Binding the Strand Surface of an EfeO-Type Cupredoxin-Like Domain

An exposed β-sheet surface poses an awkward chemical problem: a binder must match its charges and hydrogen-bonding groups while competing with water for them. The target here is an EfeO-type cupredoxin-like domain-containing protein from Microvirga, and the site mixes acidic, basic and small nonpolar side chains. Every structure and outcome below is a prediction, untested by experiment.

Target sequence: MARGADVVRSLPGPVLIGVVLFTGMSVRPVRAQEAGESKRFEIILANGRVADGMRSVRALRGDRVELLWSSDRLVTIHLHGYDIEAVVEPGSQGRMTFTAHATGRFPVELHGGTGRHRTLIHVEVHPR

The starting 64-residue minibinder, which serves as the first lead: MKKYTKEEAEEILKNKALLEQVKLALGDVELRIIEHEGKKYLIVRAKDKETGSYFTVSRRLDKQ

Folding the sequences together gives this model.
Amino acid sequence: MARGADVVRSLPGPVLIGVVLFTGMSVRPVRAQEAGESKRFEIILANGRVADGMRSVRALRGDRVELLWSSDRLVTIHLHGYDIEAVVEPGSQGRMTFTAHATGRFPVELHGGTGRHRTLIHVEVHPR
Amino acid sequence: MKKYTKEEAEEILKNKALLEQVKLALGDVELRIIEHEGKKYLIVRAKDKETGSYFTVSRRLDKQ
Repeated sequence: MARGADVVRSLPGPVLIGVVLFTGMSVRPVRAQEAGESKRFEIILANGRVADGMRSVRALRGDRVELLWSSDRLVTIHLHGYDIEAVVEPGSQGRMTFTAHATGRFPVELHGGTGRHRTLIHVEVHPR
Repeated sequence: MKKYTKEEAEEILKNKALLEQVKLALGDVELRIIEHEGKKYLIVRAKDKETGSYFTVSRRLDKQ
């Protein structure tokens, strides 16, 4: 048994004021608006094969990726998608560096050494 | 096995990715051209400023 009587008076006015309700603690996350992080991966090849069974490396779109290659043989390798070729020599660490702008799953292939192309790992670039 | 100053190497190199790696180097760099399986590669050997370790970067030269 409730009786509400509301008296609403219209006031002619040229002002439209939006009402914004704040619910108290409005936490605005302040993040660095960096496009990505730096990621570094070491890959060791023995006899033209990945020594530790690694099959992929993972990054997010916008990351700066560095692949550090070691090999007991002179090989050439090719990262597809980004079209990067490198020579990896025994006793030196070969470096591939790129910014992961394109998403996808890109093979890194061994060229030479065995007379056939062999997929060594995949570079997986995921959306953020 | 010819060593170049960073400035000399930057003048010789026209590849942006290689230039960026040379800028990360400490001291002089070594440049070599090798042929592997009928393809020519430029190899730059440098010392990493962050780690102090030697590394190489490569560019295929005959991809035109």

The first design puts arginine in place of the binder's Gln21, a helix residue hydrogen-bonded to target Arg95 and Thr97, and glutamine in place of Lys63, a loop residue paired with target Asp83 and Glu85. It is predicted to bind worse. Neither new residue holds a steady contact, and the lost charge pairing is a plausible cause.

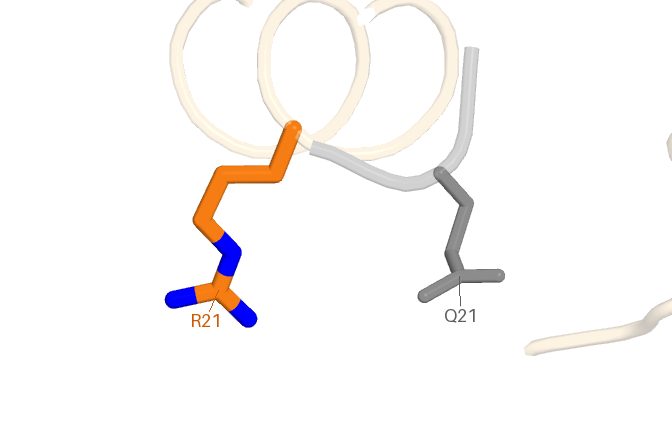
Arginine in place of Gln21, with the old binder overlaid on the new pose and no target residue close enough to draw; close-ups show old side chains gray, new ones orange and target residues blue. Each close-up shows one of several predicted models, with close polar atoms joined by dashes; a bond that most other predictions lack is treated as absent in the text.

Next come glutamate in place of Ala17, which has no steady contact, and histidine in place of Ile43, which rests on target Val87. The pair is expected to enhance affinity, and this design becomes the current lead. His43 keeps the Val87 contact, Glu17 grazes target Thr97, and the binder's Arg45 and Thr56 now engage target Glu89. Those added contacts may explain the gain, though neither replacement can be credited alone.

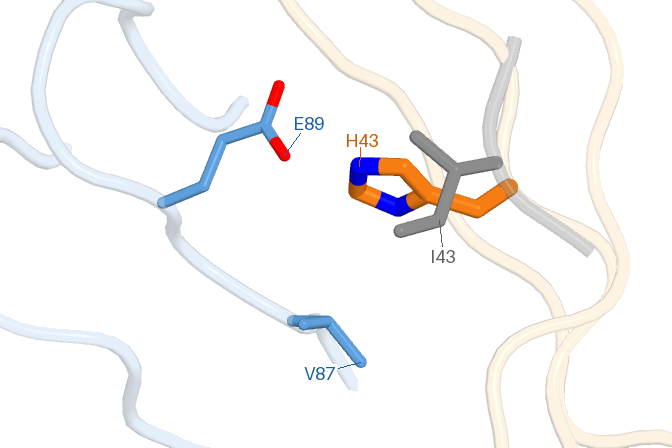
Histidine in place of Ile43, with target Val87 and Glu89.

The third design has phenylalanine in place of Glu20, alanine in place of Lys39 and glutamine in place of Arg60, whose respective target partners are Arg64, His111 and Glu85. By the model, it is less likely to bind. Ala39 loses its hydrogen bond, while Phe20 and Gln60 only brush their partners, suggesting that neutral side chains substitute poorly for these salt bridges.

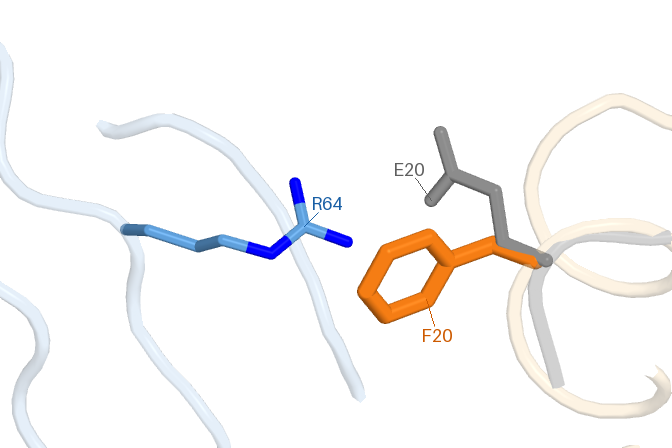
Phenylalanine in place of Glu20, with target Arg64.

Another design combines asparagine in place of Arg32, leucine in place of Tyr41 and histidine in place of Phe55. On the target, Arg32 pairs with Glu89, Tyr41 covers Thr76 and Val87 and hydrogen-bonds to Glu85, and Phe55 lies against Arg95. Predicted binding is far worse, and no reliable complex emerges. Removing charge and aromatic surface together may leave too little to orient the binder.

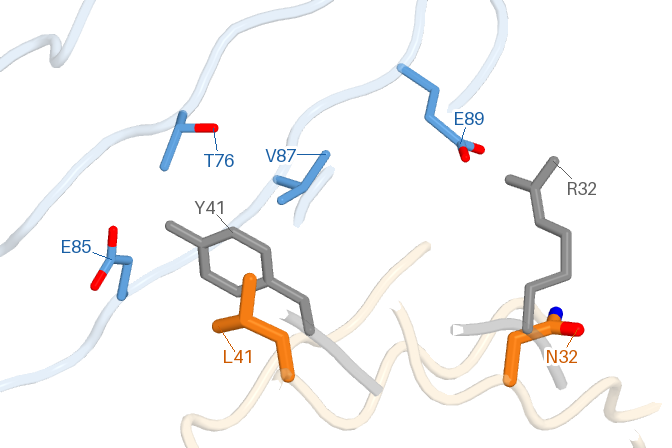
Leucine in place of Tyr41 and asparagine in place of Arg32, with target Thr76, Glu85, Val87 and Glu89.

Threonine in place of Glu20, proline in place of Asp48 and methionine in place of Arg60 alter the salt-bridge partners of target Arg64, Arg95 and Glu85. The design is much less likely to bind, and the model cannot place it with confidence. Besides the lost charges, proline may disturb the binder's third strand.

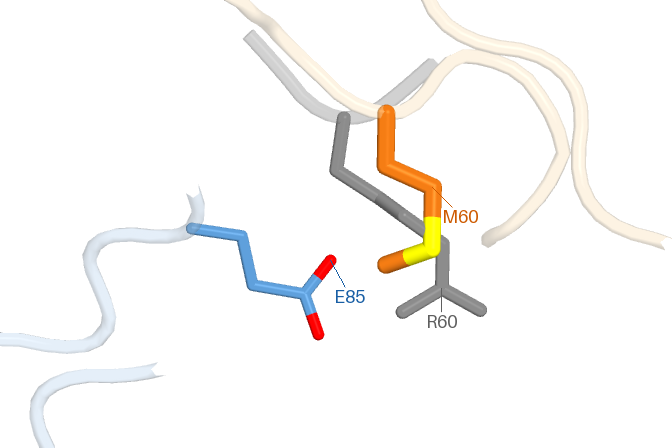
Methionine in place of Arg60, with target Glu85.

In the binder's fourth strand, alanine in place of Phe55 changes the contact with target Arg95, and isoleucine in place of Ser58 changes a residue that touches target Ala86 and hydrogen-bonds to the Val87 backbone. Expected affinity drops sharply, leaving the pose uncertain. Alanine offers little surface, and isoleucine adds bulk without serine's hydroxyl; either could be responsible.

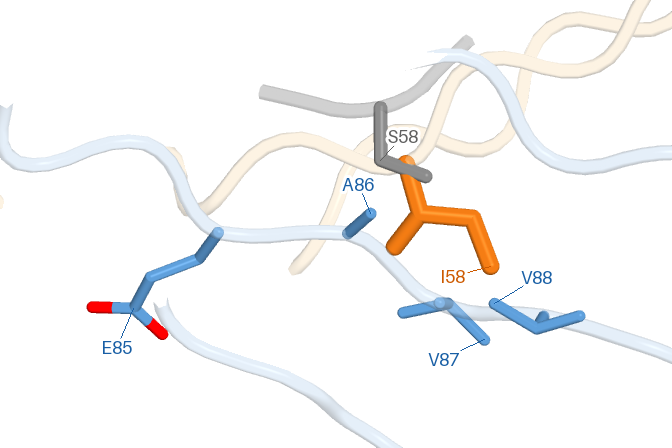
Isoleucine in place of Ser58, overlaid on the earlier design's pose, with target Glu85, Ala86, Val87 and Val88.

The seventh design carries tyrosine in place of Glu37, tryptophan in place of Arg45 and glutamate in place of Tyr54. On the target, Glu37 meets Gly112 and Gly113, Arg45 bonds to Glu89 and Ser92, and Tyr54 rests on Ser92 while pairing backbones with Gln93. It is predicted to bind far worse. With no dependable pose, crowding by the new rings and loss of the old one remain conjectures.

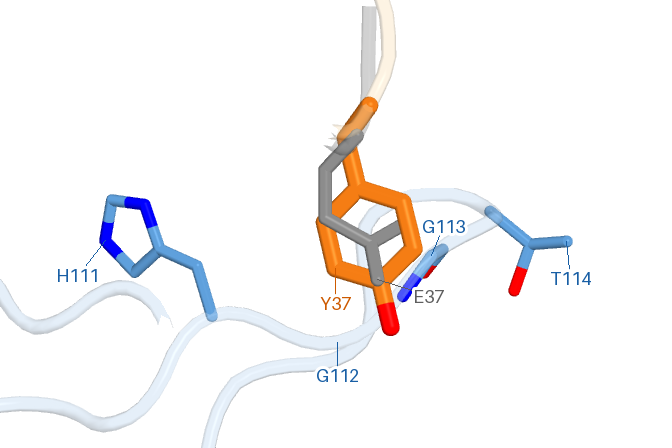
Tyrosine in place of Glu37, overlaid on the earlier design's pose, with target His111, Gly112, Gly113 and Thr114.

Lysine in place of Arg32 and alanine in place of both Arg45 and Arg60 change the binder's arginines facing target Glu89 and Glu85. These replacements are expected to reduce affinity greatly, and the complex is not confidently modelled. A lysine apparently cannot make up for so much lost pairing with the target's acids.

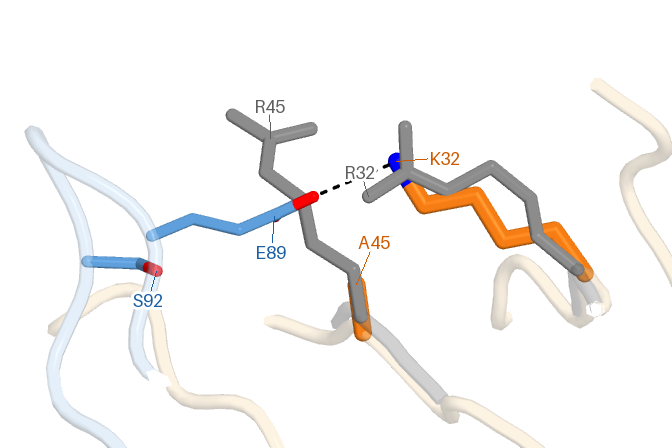
Lysine in place of Arg32 and alanine in place of Arg45, with target Glu89 and Ser92.

Aspartate is then tried in place of both Gln21, now hydrogen-bonded to target Arg95, and Arg45, the partner of target Glu89 and Ser92. Predicted binding is about the same, and the current lead stays. Asp21 bonds to target Thr97, Asp45 makes no steady contact, and the binder's Lys39 switches from target His111 to Glu85. Arg45 thus seems dispensable, at least with these compensations.

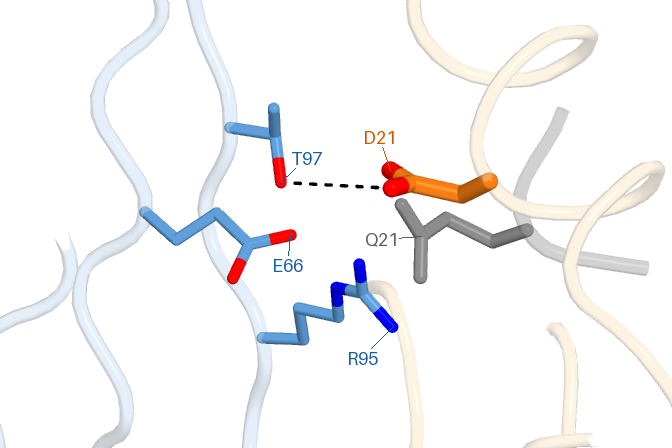
Aspartate in place of Gln21, with target Glu66, Arg95 and Thr97.

The tenth design has valine in place of Glu37, aspartate in place of Phe55 and tyrosine in place of Lys63, whose target contacts are, in order, Gly112 and Gly113, Arg95, and Asp83. The model finds it far less likely to bind and settles on no trustworthy pose. Aspartate might seem a natural partner for arginine, but any such attraction appears insufficient to offset the losses.

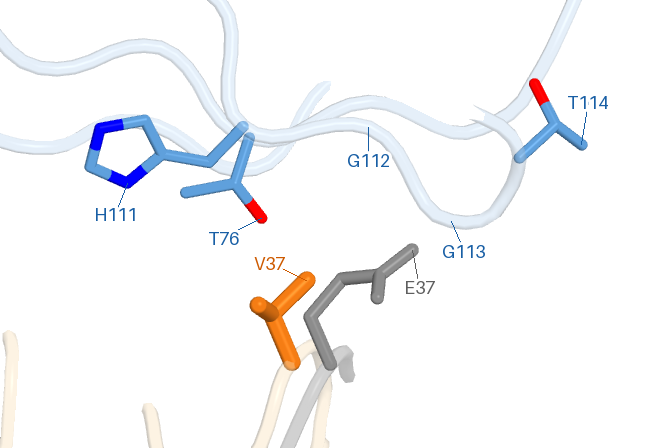
Valine in place of Glu37, with target Thr76, His111, Gly112, Gly113 and Thr114.

Tyrosine in place of Gln21, the partner of target Arg95, comes with glutamate in place of Leu26 and isoleucine in place of Leu31, where neither leucine steadily touches the target. This design is predicted to bind better and becomes the current lead. Tyr21 lies against Arg95 and hydrogen-bonds to target Thr97, while the binder's Thr56 gains a bond to the target's Val87 backbone. The ring may help, but so may the other replacements, which still make no steady contact.

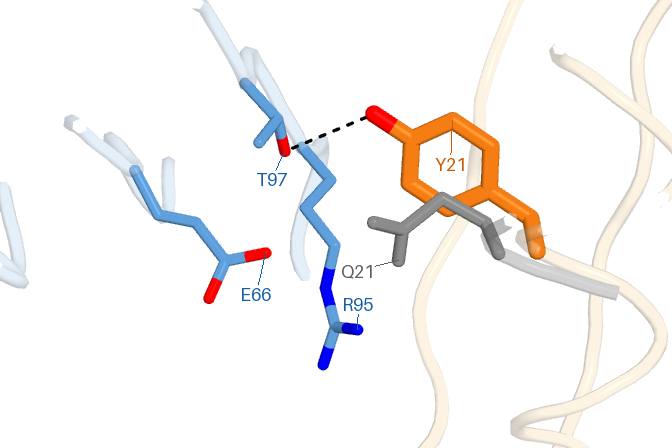
Tyrosine in place of Gln21, with target Glu66, Arg95 and Thr97.

The following design puts tyrosine in place of Arg32, asparagine in place of Tyr41 and tryptophan in place of Val57. Arg32 pairs with target Glu89, Tyr41 meets target Glu85 and Val87, and Val57 skims target Arg95. A large loss of affinity is expected, with no convincing pose. The missing charge at 32 and ring at 41 are likely contributors, although tryptophan's bulk could also interfere.

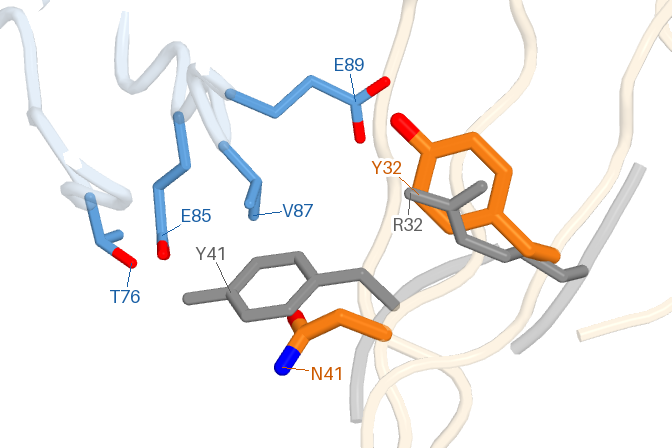
Asparagine in place of Tyr41 and tyrosine in place of Arg32, overlaid on the earlier design's pose, with target Thr76, Glu85, Val87 and Glu89.

Glutamine returns in place of Tyr21, which contacts target Arg95 and Thr97, alongside leucine in place of Ile34, which grazes target Val87 and Glu89, and lysine in place of Arg59, which has no steady partner. Predicted binding improves, making this the current lead. Gln21 bonds to Arg95 again, Lys59 stays unengaged, and Leu34 settles against Val87, perhaps because its branching fits better. The gain comes despite the loss of Tyr21 and of the binder's Arg45 salt bridge, so neither appears essential.

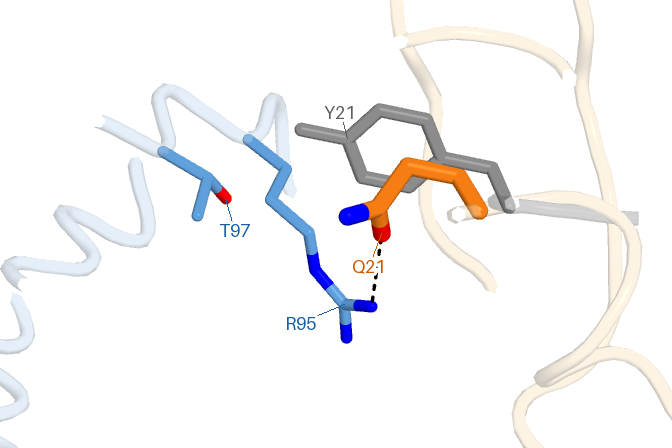
Glutamine in place of Tyr21, with target Arg95 and Thr97.

The next replacements are phenylalanine in place of His36, arginine in place of Ser53 and methionine in place of Arg60. On the target, His36 touches Leu74 and Val75 and hydrogen-bonds to Thr76, Ser53 brushes Gln93, and Arg60 pairs with Glu85. They are expected to reduce affinity. Phe36 keeps the packing without the hydrogen bond, Met60 scarcely reaches Glu85, and the binder's Ser58 and Lys63 lose their bonds. These losses probably outweigh the new salt bridges from Arg53 to target Glu42 and Lys39 to Glu85.

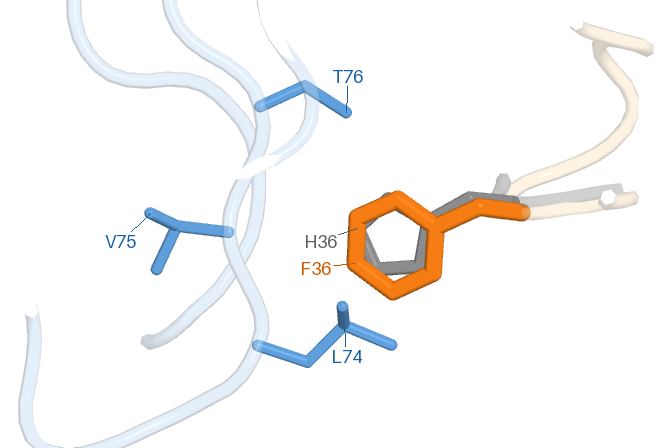
Phenylalanine in place of His36, with target Leu74, Val75 and Thr76.

Arginine in place of Gln21, which bonds to target Arg95, is now combined with isoleucine in place of Arg32, which pairs with target Glu89. The design is predicted to bind far worse. Arg21 reaches target Glu66 and Thr97, but Ile32 holds no steady contact. Losing Arg32 is the likelier cause, given the earlier results, though arginine at 21 may share the blame.

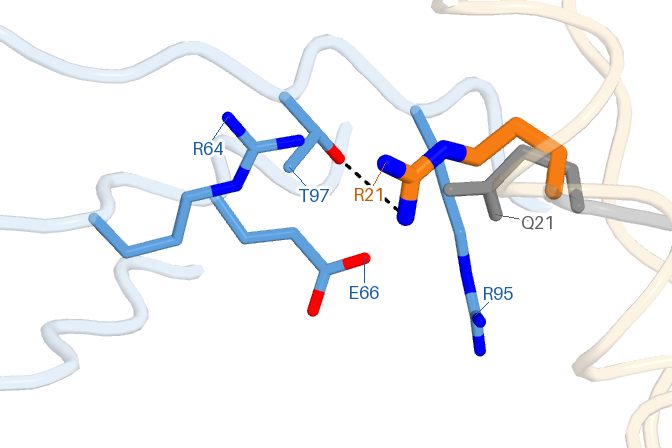
Arginine in place of Gln21, with target Arg64, Glu66, Arg95 and Thr97.

Alanine in place of His36 and glutamine in place of Tyr41 change the rings covering target Leu74 to Thr76, Glu85 and Val87. By the model, this design is less likely to bind. Ala36 just reaches Thr76, and Gln41 keeps the Glu85 hydrogen bond without the packing, suggesting that the rings' surface matters too.

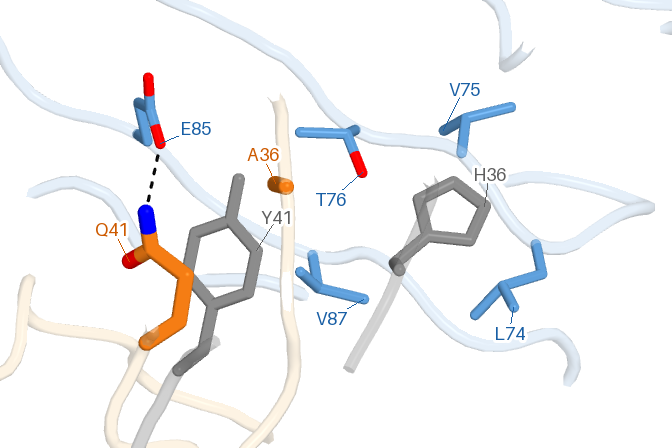
Glutamine in place of Tyr41 and alanine in place of His36, with target Leu74, Val75, Thr76, Glu85 and Val87.

The best design overall is the thirteenth, which has a confidently modelled interface and is predicted to bind far better than the start. It carries forward Glu17, Glu26, Ile31, Leu34, His43 and Lys59, with Gln21 restored.

Its sequence: MKKYTKEEAEEILKNKELLEQVKLAEGDVEIRILEHEGKKYLHVRAKDKETGSYFTVSKRLDKQ

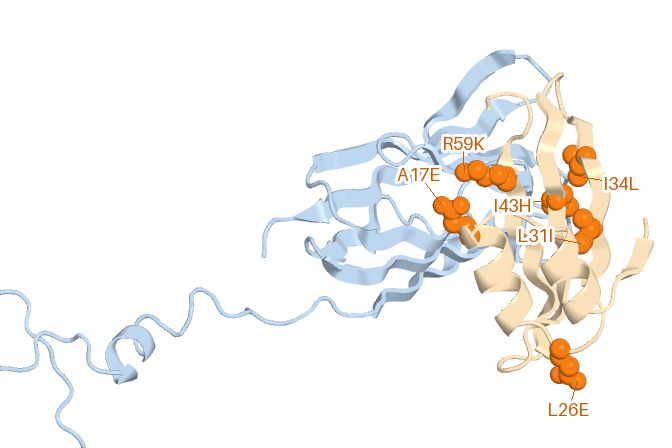
The final complex, with the target pale blue, the binder pale orange and side chains that differ from the start as orange spheres.

Because replacements always come in groups, the lessons rest on recurring patterns. The predictions favor a binder strand that pairs with the target backbone at Gln93 and Arg95 through Tyr54 and Thr56, with the small hydroxyl-bearing Ser58 bonding to the backbone of target Val87. They favor Leu34, Tyr41 and His43 around that valine, an aromatic Phe55 against target Arg95, and a ring that can hydrogen-bond, His36, beside target Leu74 to Thr76.

Around this core, the predictions favor complementary charge: the binder's Arg32, Arg60 and Lys63 opposite target Glu89, Glu85 and Asp83, and its Glu20 and Asp48 opposite target Arg64 and Arg95, with Glu37 bonding to the target's Gly113 backbone. Binder position 21 accepts glutamine, tyrosine or aspartate, though both designs with arginine there fare worse, and Arg45 seems negotiable. The main things to avoid are removing Arg32 or Phe55, which accompanies a large predicted loss every time, shrinking Tyr41, and neutralizing Arg60.